# Strand and helix contacts with a Desulfovibrionaceae transcriptional repressor

An isoleucine on an accessible β-strand marks the centre of this site on a transcriptional repressor from Desulfovibrionaceae. A 90-residue minibinder pairs its first strand with that target strand and lays a helix alongside.

Target sequence: MMSDAKFRDILREVGIEATPIRLAVLAAMAEEGRAVSAMEIVSAVRRNRPANKVTVYRALDLFVEKGVALRHALEDRAFRYCLGAAHHSAFHCHVWCRLCGRMECVSETAVGLGSGELGERLGMEVTGVEIRIDGICGHCRRAGEGAPSRPSH

Starting binder: GKVRIRIRIWDDGTIDIIIEAALPDPRRPDRRPRRSIVRIRFEPVNGGYRAPVVPVYVNGRLLRPDERLLRRARELLGLAEFAARRLRAQ

Predicted starting complex, target first:
Amino acid sequence: MMSDAKFRDILREVGIEATPIRLAVLAAMAEEGRAVSAMEIVSAVRRNRPANKVTVYRALDLFVEKGVALRHALEDRAFRYCLGAAHHSAFHCHVWCRLCGRMECVSETAVGLGSGELGERLGMEVTGVEIRIDGICGHCRRAGEGAPSRPSH
Amino acid sequence: GKVRIRIRIWDDGTIDIIIEAALPDPRRPDRRPRRSIVRIRFEPVNGGYRAPVVPVYVNGRLLRPDERLLRRARELLGLAEFAARRLRAQ
Repeated sequence: MMSDAKFRDILREVGIEATPIRLAVLAAMAEEGRAVSAMEIVSAVRRNRPANKVTVYRALDLFVEKGVALRHALEDRAFRYCLGAAHHSAFHCHVWCRLCGRMECVSETAVGLGSGELGERLGMEVTGVEIRIDGICGHCRRAGEGAPSRPSH
Repeated sequence: GKVRIRIRIWDDGTIDIIIEAALPDPRRPDRRPRRSIVRIRFEPVNGGYRAPVVPVYVNGRLLRPDERLLRRARELLGLAEFAARRLRAQ
């Protein structure tokens, strides 16, 4: 569980001013522990404080831009959001289920890549690498939950 | 710039790799970096994957796959397969 001091550190590291609404959005995302819609985040913030929907959406856009949050487009076109790594290292790898939103952070060592400089192998100047991997977890498959058909493109 | 890699594992075993990076234009260093998006699809076949027939788009234009890019995508495929096993074991 992340504390208020941890949230402030995350924002400071990426140059985001830690306003009360931005901290509330981070806390709401941390409490959910899964990929959630922007409206679910608005509802979670509103349990503890008044919150303008547009202000929450702008905070989410900023968080995605700066790498604090991950945004994923599902087949139904609704965006879902989750926190990135608690630390903003040069390498982040997250594996999550696109049906239930359960997310696992996978360390560089566990994935067997060695160097951690995947951007270097892409031939690009890189200040950080963020990897998001999604699929359907075994729990959701056993529960018989349907997944959208893959697009032809 | 920061590199974002999205990997989608489909029910039929298809793996999509999407690489997004903001690259500055060296001719216009005062302008905002341009977003480049590369999409590569690995379709499963008996014993492996079909050689990617992936439209590689740069600024909306289809390009033939660069061999360096394909090599890097194959390295990411190993990560995707590892992640698929972790997901299914849940």

That isoleucine is the target's I133. Mutations are always in the binder, and each variant is compared with the template, the best design up to that point. All structures here, and all gains, losses and ties, come from computation rather than measurement.

## The helix end and the pairing strand

Problem: Would the R88W variant be a stronger or a weaker candidate for binding the target?

Solution: Neither; it is predicted to be about equivalent. At the end of the binder's helix, R88 sits near the like-charged target R141. Tryptophan rests against that arginine instead, but binder Q90 loses a backbone hydrogen bond with target H139, perhaps offsetting any benefit. The template keeps R88.

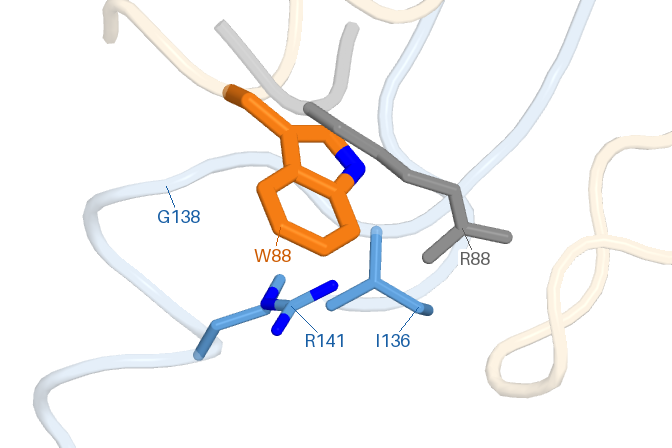
R88W is shown with target I136, G138 and R141, the old side chain in gray, the new one in orange and target residues in blue. Only one of the repeated predictions is pictured each time, with dashes for its possible hydrogen bonds; the text follows the consensus of the predictions, so the two can differ.

Problem: With R6K, does the binder become less sticky toward the target?

Solution: No, it is modelled as about equally sticky. On the pairing strand, binder R6 lies close to target R132. Lysine only grazes that residue, but it is still positive, which may explain the tie. The mutation is not kept.

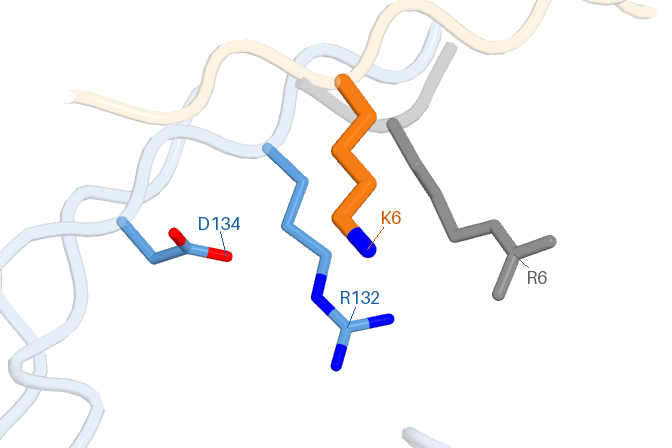
R6K is shown beside target R132 and D134.

## The binder's sheet and an adjoining loop

Problem: Do R41I and P52R together damage binding to the target?

Solution: They don't; predicted binding improves, and both enter the template. On the binder's third strand, R41 hydrogen-bonds to the backbone of target P151 but lies near the positive target R150. Isoleucine makes no lasting target contact, nor does either residue at position 52 on the fourth strand. Binder I37 gains contact with target L122. Relief of charge repulsion may contribute, though neither mutation can be credited alone.

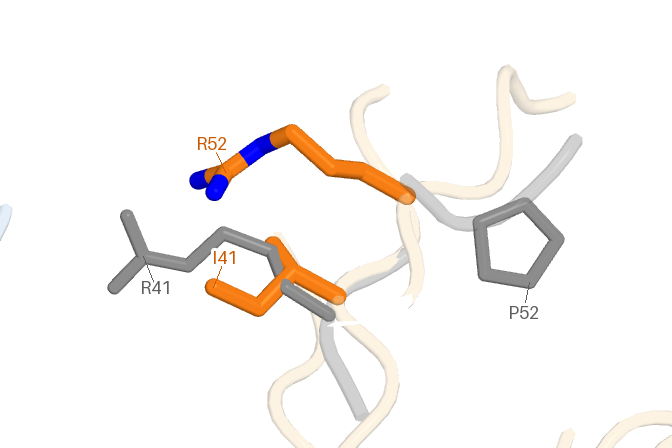
R41I and P52R are shown with the old binder laid onto the new pose, with no target residue near enough to draw.

Problem: Before R8N goes on the order sheet, does it hurt binding?

Solution: No, it is predicted to help. On the pairing strand, R8 forms a salt bridge with target D134 while pressing against target R98. Asparagine gives up the bridge and hydrogen-bonds to R98, and binder K2 gains a salt bridge with target E130. A neutral polar group plausibly suits R98 better than another positive charge. R8N is carried forward.

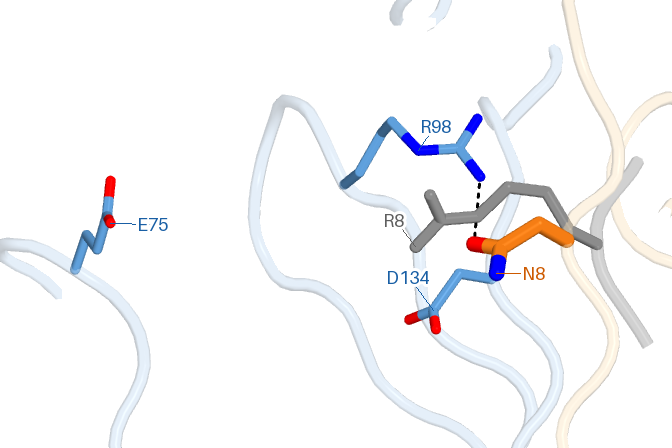
R8N is shown with target E75, R98 and D134.

Problem: Would D11K make a stronger or a weaker candidate?

Solution: Far weaker, by prediction. In the template, the loop residue D11 touches target A147. Lysine instead makes a backbone hydrogen bond to target D134, the pose shifts, and binder G1 loses its hydrogen bonds with target T127. The charge reversal may be unwelcome near target R141, which pairs with D11 in the starting design. D11 stays.

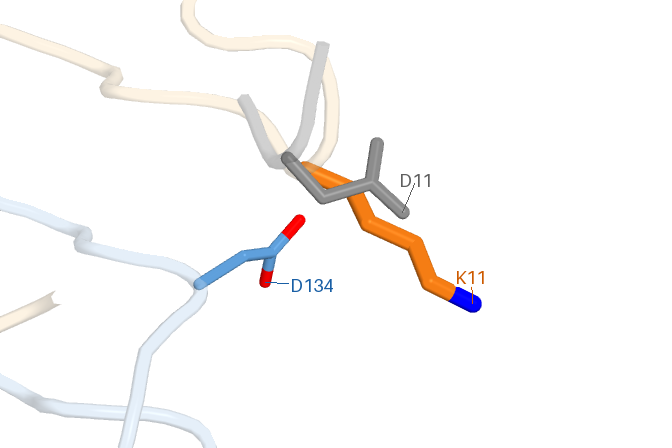
D11K is shown near target D134, with the old binder laid onto the new pose.

Problem: Does I5R leave the binder less sticky toward the target?

Solution: Yes, it is expected to be far less sticky. Midway along the pairing strand, I5 makes backbone hydrogen bonds with target E130 and R132 and nestles against target I131. The variant has no reliable modelled placement, so its contacts cannot be described. Forcing a charge into a nonpolar spot is a likely cause. The template retains I5.

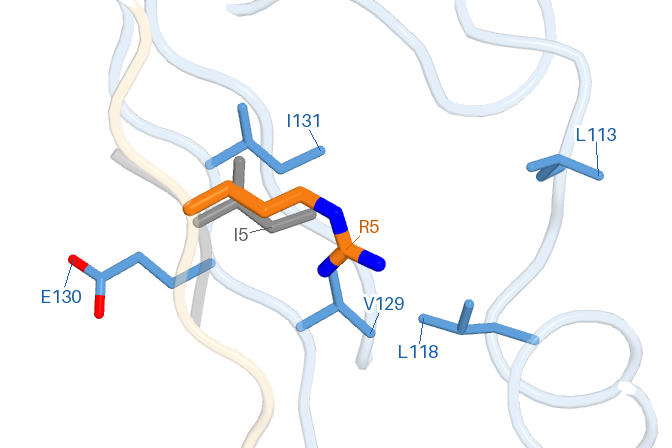
I5R is shown among target L113, L118, V129, E130 and I131.

Problem: Does R39H damage binding to the target?

Solution: It does; computed binding suffers. On the third strand, R39 only brushes target H153, while histidine lies against it. Elsewhere, some contacts form, but binder N8 and R68 lose hydrogen bonds to target R98 and L122, respectively. Those losses may matter, since the local contact does not explain the decline. The mutation is dropped.

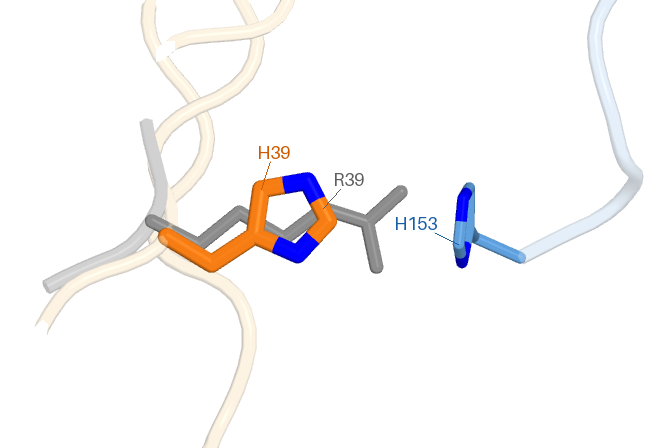
R39H is shown beside target H153, with the old binder laid onto the new pose.

## Where the two helices meet

Problem: Suppose R72L is about to be ordered: does it hurt binding?

Solution: No, the prediction is that it helps. In the binder's helix, R72 lies against target L118, R121 and L122, bringing two positive charges together. Leucine keeps only the L118 contact, while binder V3 and P24 gain contact with target M124. A nonpolar side chain probably suits this leucine-rich surface and avoids repulsion from R121. R72L joins the template.

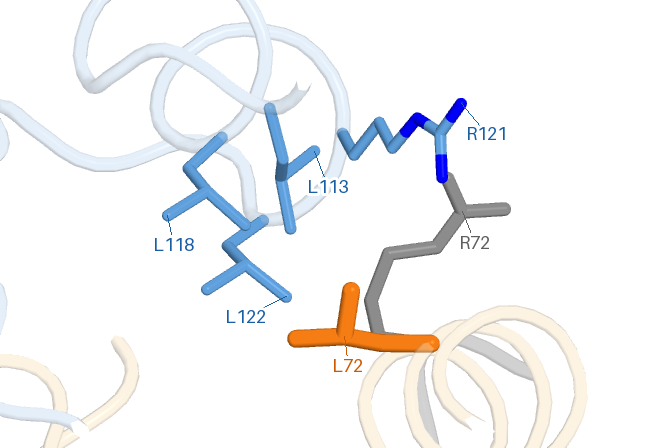
R72L is shown with target L113, L118, R121 and L122.

## The charged face of the paired strands

Problem: Is the R4K variant a stronger or a weaker candidate?

Solution: Neither; the computed result is about the same. Binder R4 forms a salt bridge across the paired strands with target E130, which lysine scarcely reaches. The bridge therefore seems dispensable. The template is unchanged.

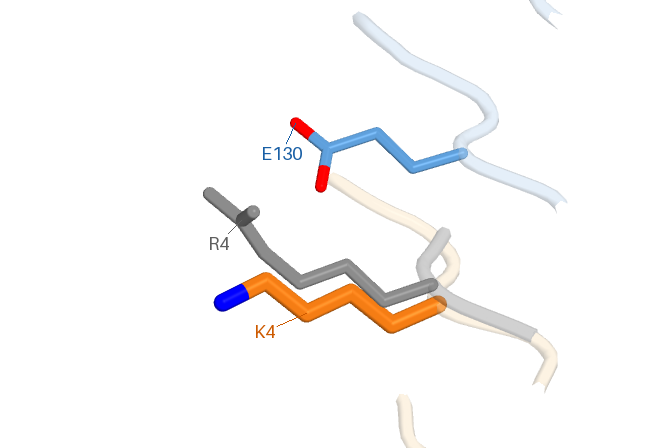
R4K is shown next to target E130.

Problem: With W10F, does the binder lose stickiness?

Solution: No, it is predicted to hold about equally well. At the end of the pairing strand, W10 leans on target R98, and the smaller phenylalanine ring hardly meets it. That contact apparently contributes little. W10 remains.

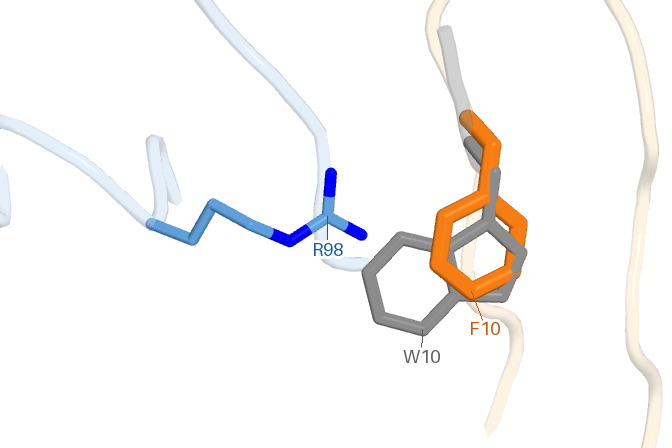
W10F is shown next to target R98.

Problem: Is binding damaged by R4W?

Solution: It isn't; modelled binding is stable. Tryptophan replaces the salt bridge to target E130 with simple contact against the same residue. Together with R4K, this suggests that the position tolerates quite different side chains. R4W is not adopted.

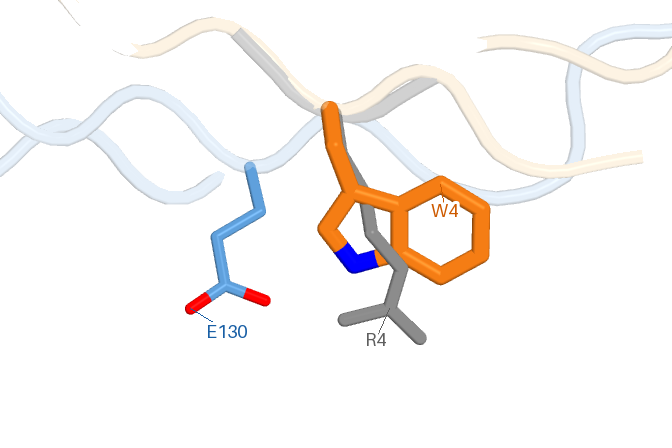
R4W is shown with target E130.

Problem: Before R6M is added to an order, does it hurt binding?

Solution: No, its expected effect is essentially neutral. In this template, R6 touches the like-charged target R132 and forms a salt bridge with target D134. Methionine keeps only the contact with R132, so losing a repulsion and an attraction may balance out. The template keeps R6.

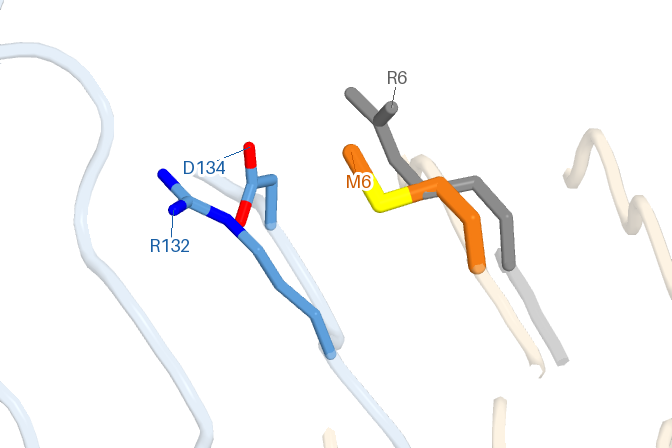
R6M is shown with target R132 and D134.

## Nonpolar positions on the strand and helix

Problem: Would I9F combined with L87F give a stronger or a weaker candidate?

Solution: Weaker, according to the prediction. On the pairing strand, F9 preserves isoleucine's contacts with target R98, I133 and D134. Near the helix end, L87 sits against target V95 and G135 through C137, and phenylalanine also reaches target W96 and D134. However, binder D11 loses its salt bridge with target R141, and binder A83 parts from target V95. Crowding is possible, but neither mutation is tested alone. Both are left behind.

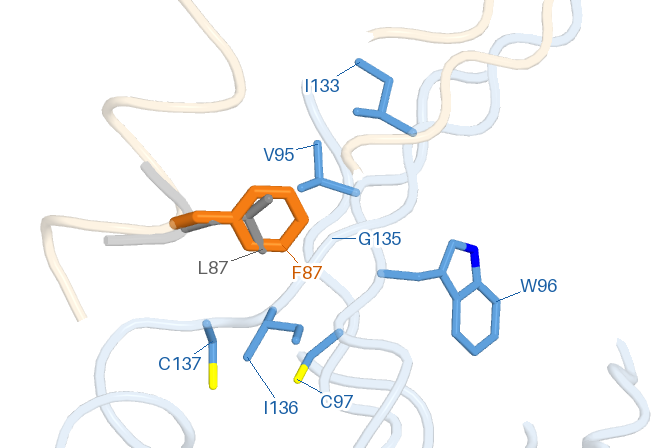
L87F is shown among target V95, W96, C97, I133, G135, I136 and C137.

Problem: Does the binder become less sticky with A83Y?

Solution: No, its computed stickiness is about equal. The helix residue A83 touches target V95 and I133, and tyrosine adds target V106. Meanwhile, binder L79 loses contact with target I131 and I133, and binder N8 loses its hydrogen bond to target R98. The larger ring seems to trade some contacts for others. A83 stays.

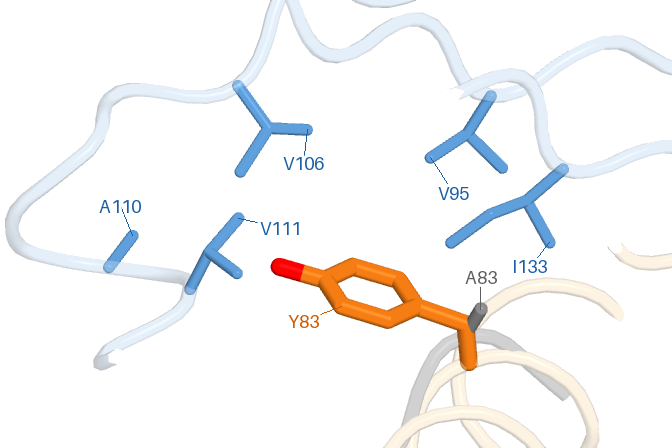
A83Y is shown with target V95, V106, A110, V111 and I133.

Problem: Does L87R damage binding?

Solution: It does; binding is predicted to suffer. Arginine keeps leucine's backbone hydrogen bond with target G138 and its contacts with V95 and C137, but loses those with G135 and I136. Binder L79, A83 and Q90 also lose contacts. A long, charged side chain probably fits this largely nonpolar patch less well. The template retains L87.

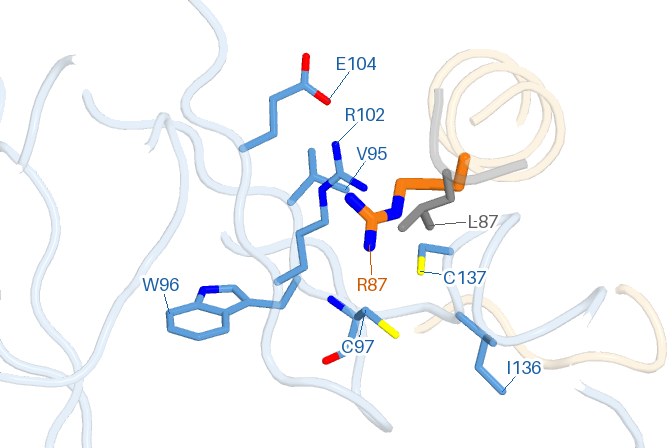
L87R is shown among target V95, W96, C97, R102, E104, I136 and C137.

Problem: Before V3Y and R6D are ordered together, does the pair hurt binding?

Solution: Yes, predicted binding suffers greatly. On the pairing strand, tyrosine keeps valine's backbone hydrogen bonds and its contact with target V126, but exchanges target M124 for L122, which binder L23 stops touching. Aspartate loses arginine's salt bridge with target D134 and only skims target R132. Bulk at position 3, a negative charge near D134, or both could be responsible. Neither mutation is kept.

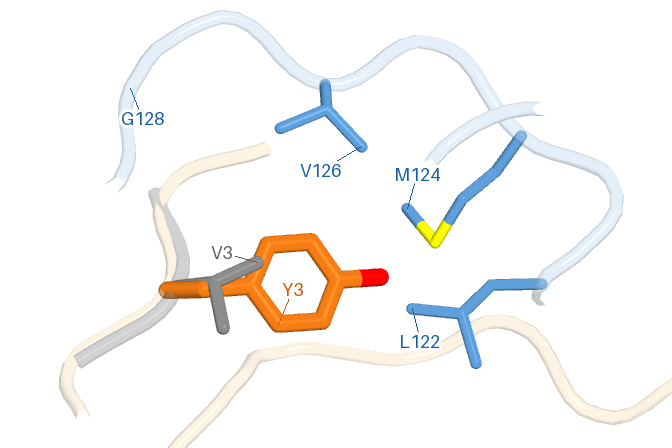
V3Y is shown with target L122, M124, V126 and G128, with the old binder laid onto the new pose.

## The whole interface

The best design carries R8N, R41I, P52R and R72L. It is predicted to bind far better than the starting binder, with a confidently modelled interface.

Final binder: GKVRIRINIWDDGTIDIIIEAALPDPRRPDRRPRRSIVRIIFEPVNGGYRARVVPVYVNGRLLRPDERLLRLARELLGLAEFAARRLRAQ

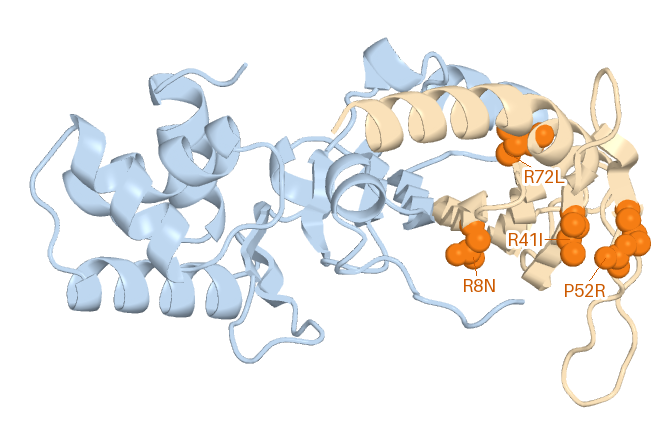
The final complex is shown with the target in pale blue, the binder in pale orange and side chains that differ from the start as orange spheres.

The predictions favor a binder whose G1, V3, I5, I7 and I9 pair through their backbones with the target from E125 to D134. Their branched nonpolar side chains cover target M124, V126, I131 and I133. The binder's helix adds L72 against target L118, L79 and A83 around target I133, and L87 beside target V95 and C137.

Around this core, the predictions favor neutral, polar N8 beside target R98, and the acidic binder residues D11 and E75 pair with target R141 and R121. Binder positions 4, 6, 10, 83 and 88 tolerate the single mutations tried, without clear gain.

The predictions argue against positive charge at binder positions 5, 8, 11, 72 and 87, histidine at 39, and the pairs I9F with L87F and V3Y with R6D. Overall, they favor intact strand pairing, aliphatic side chains in the core, and restraint with positive charge near the target's R98 and R121.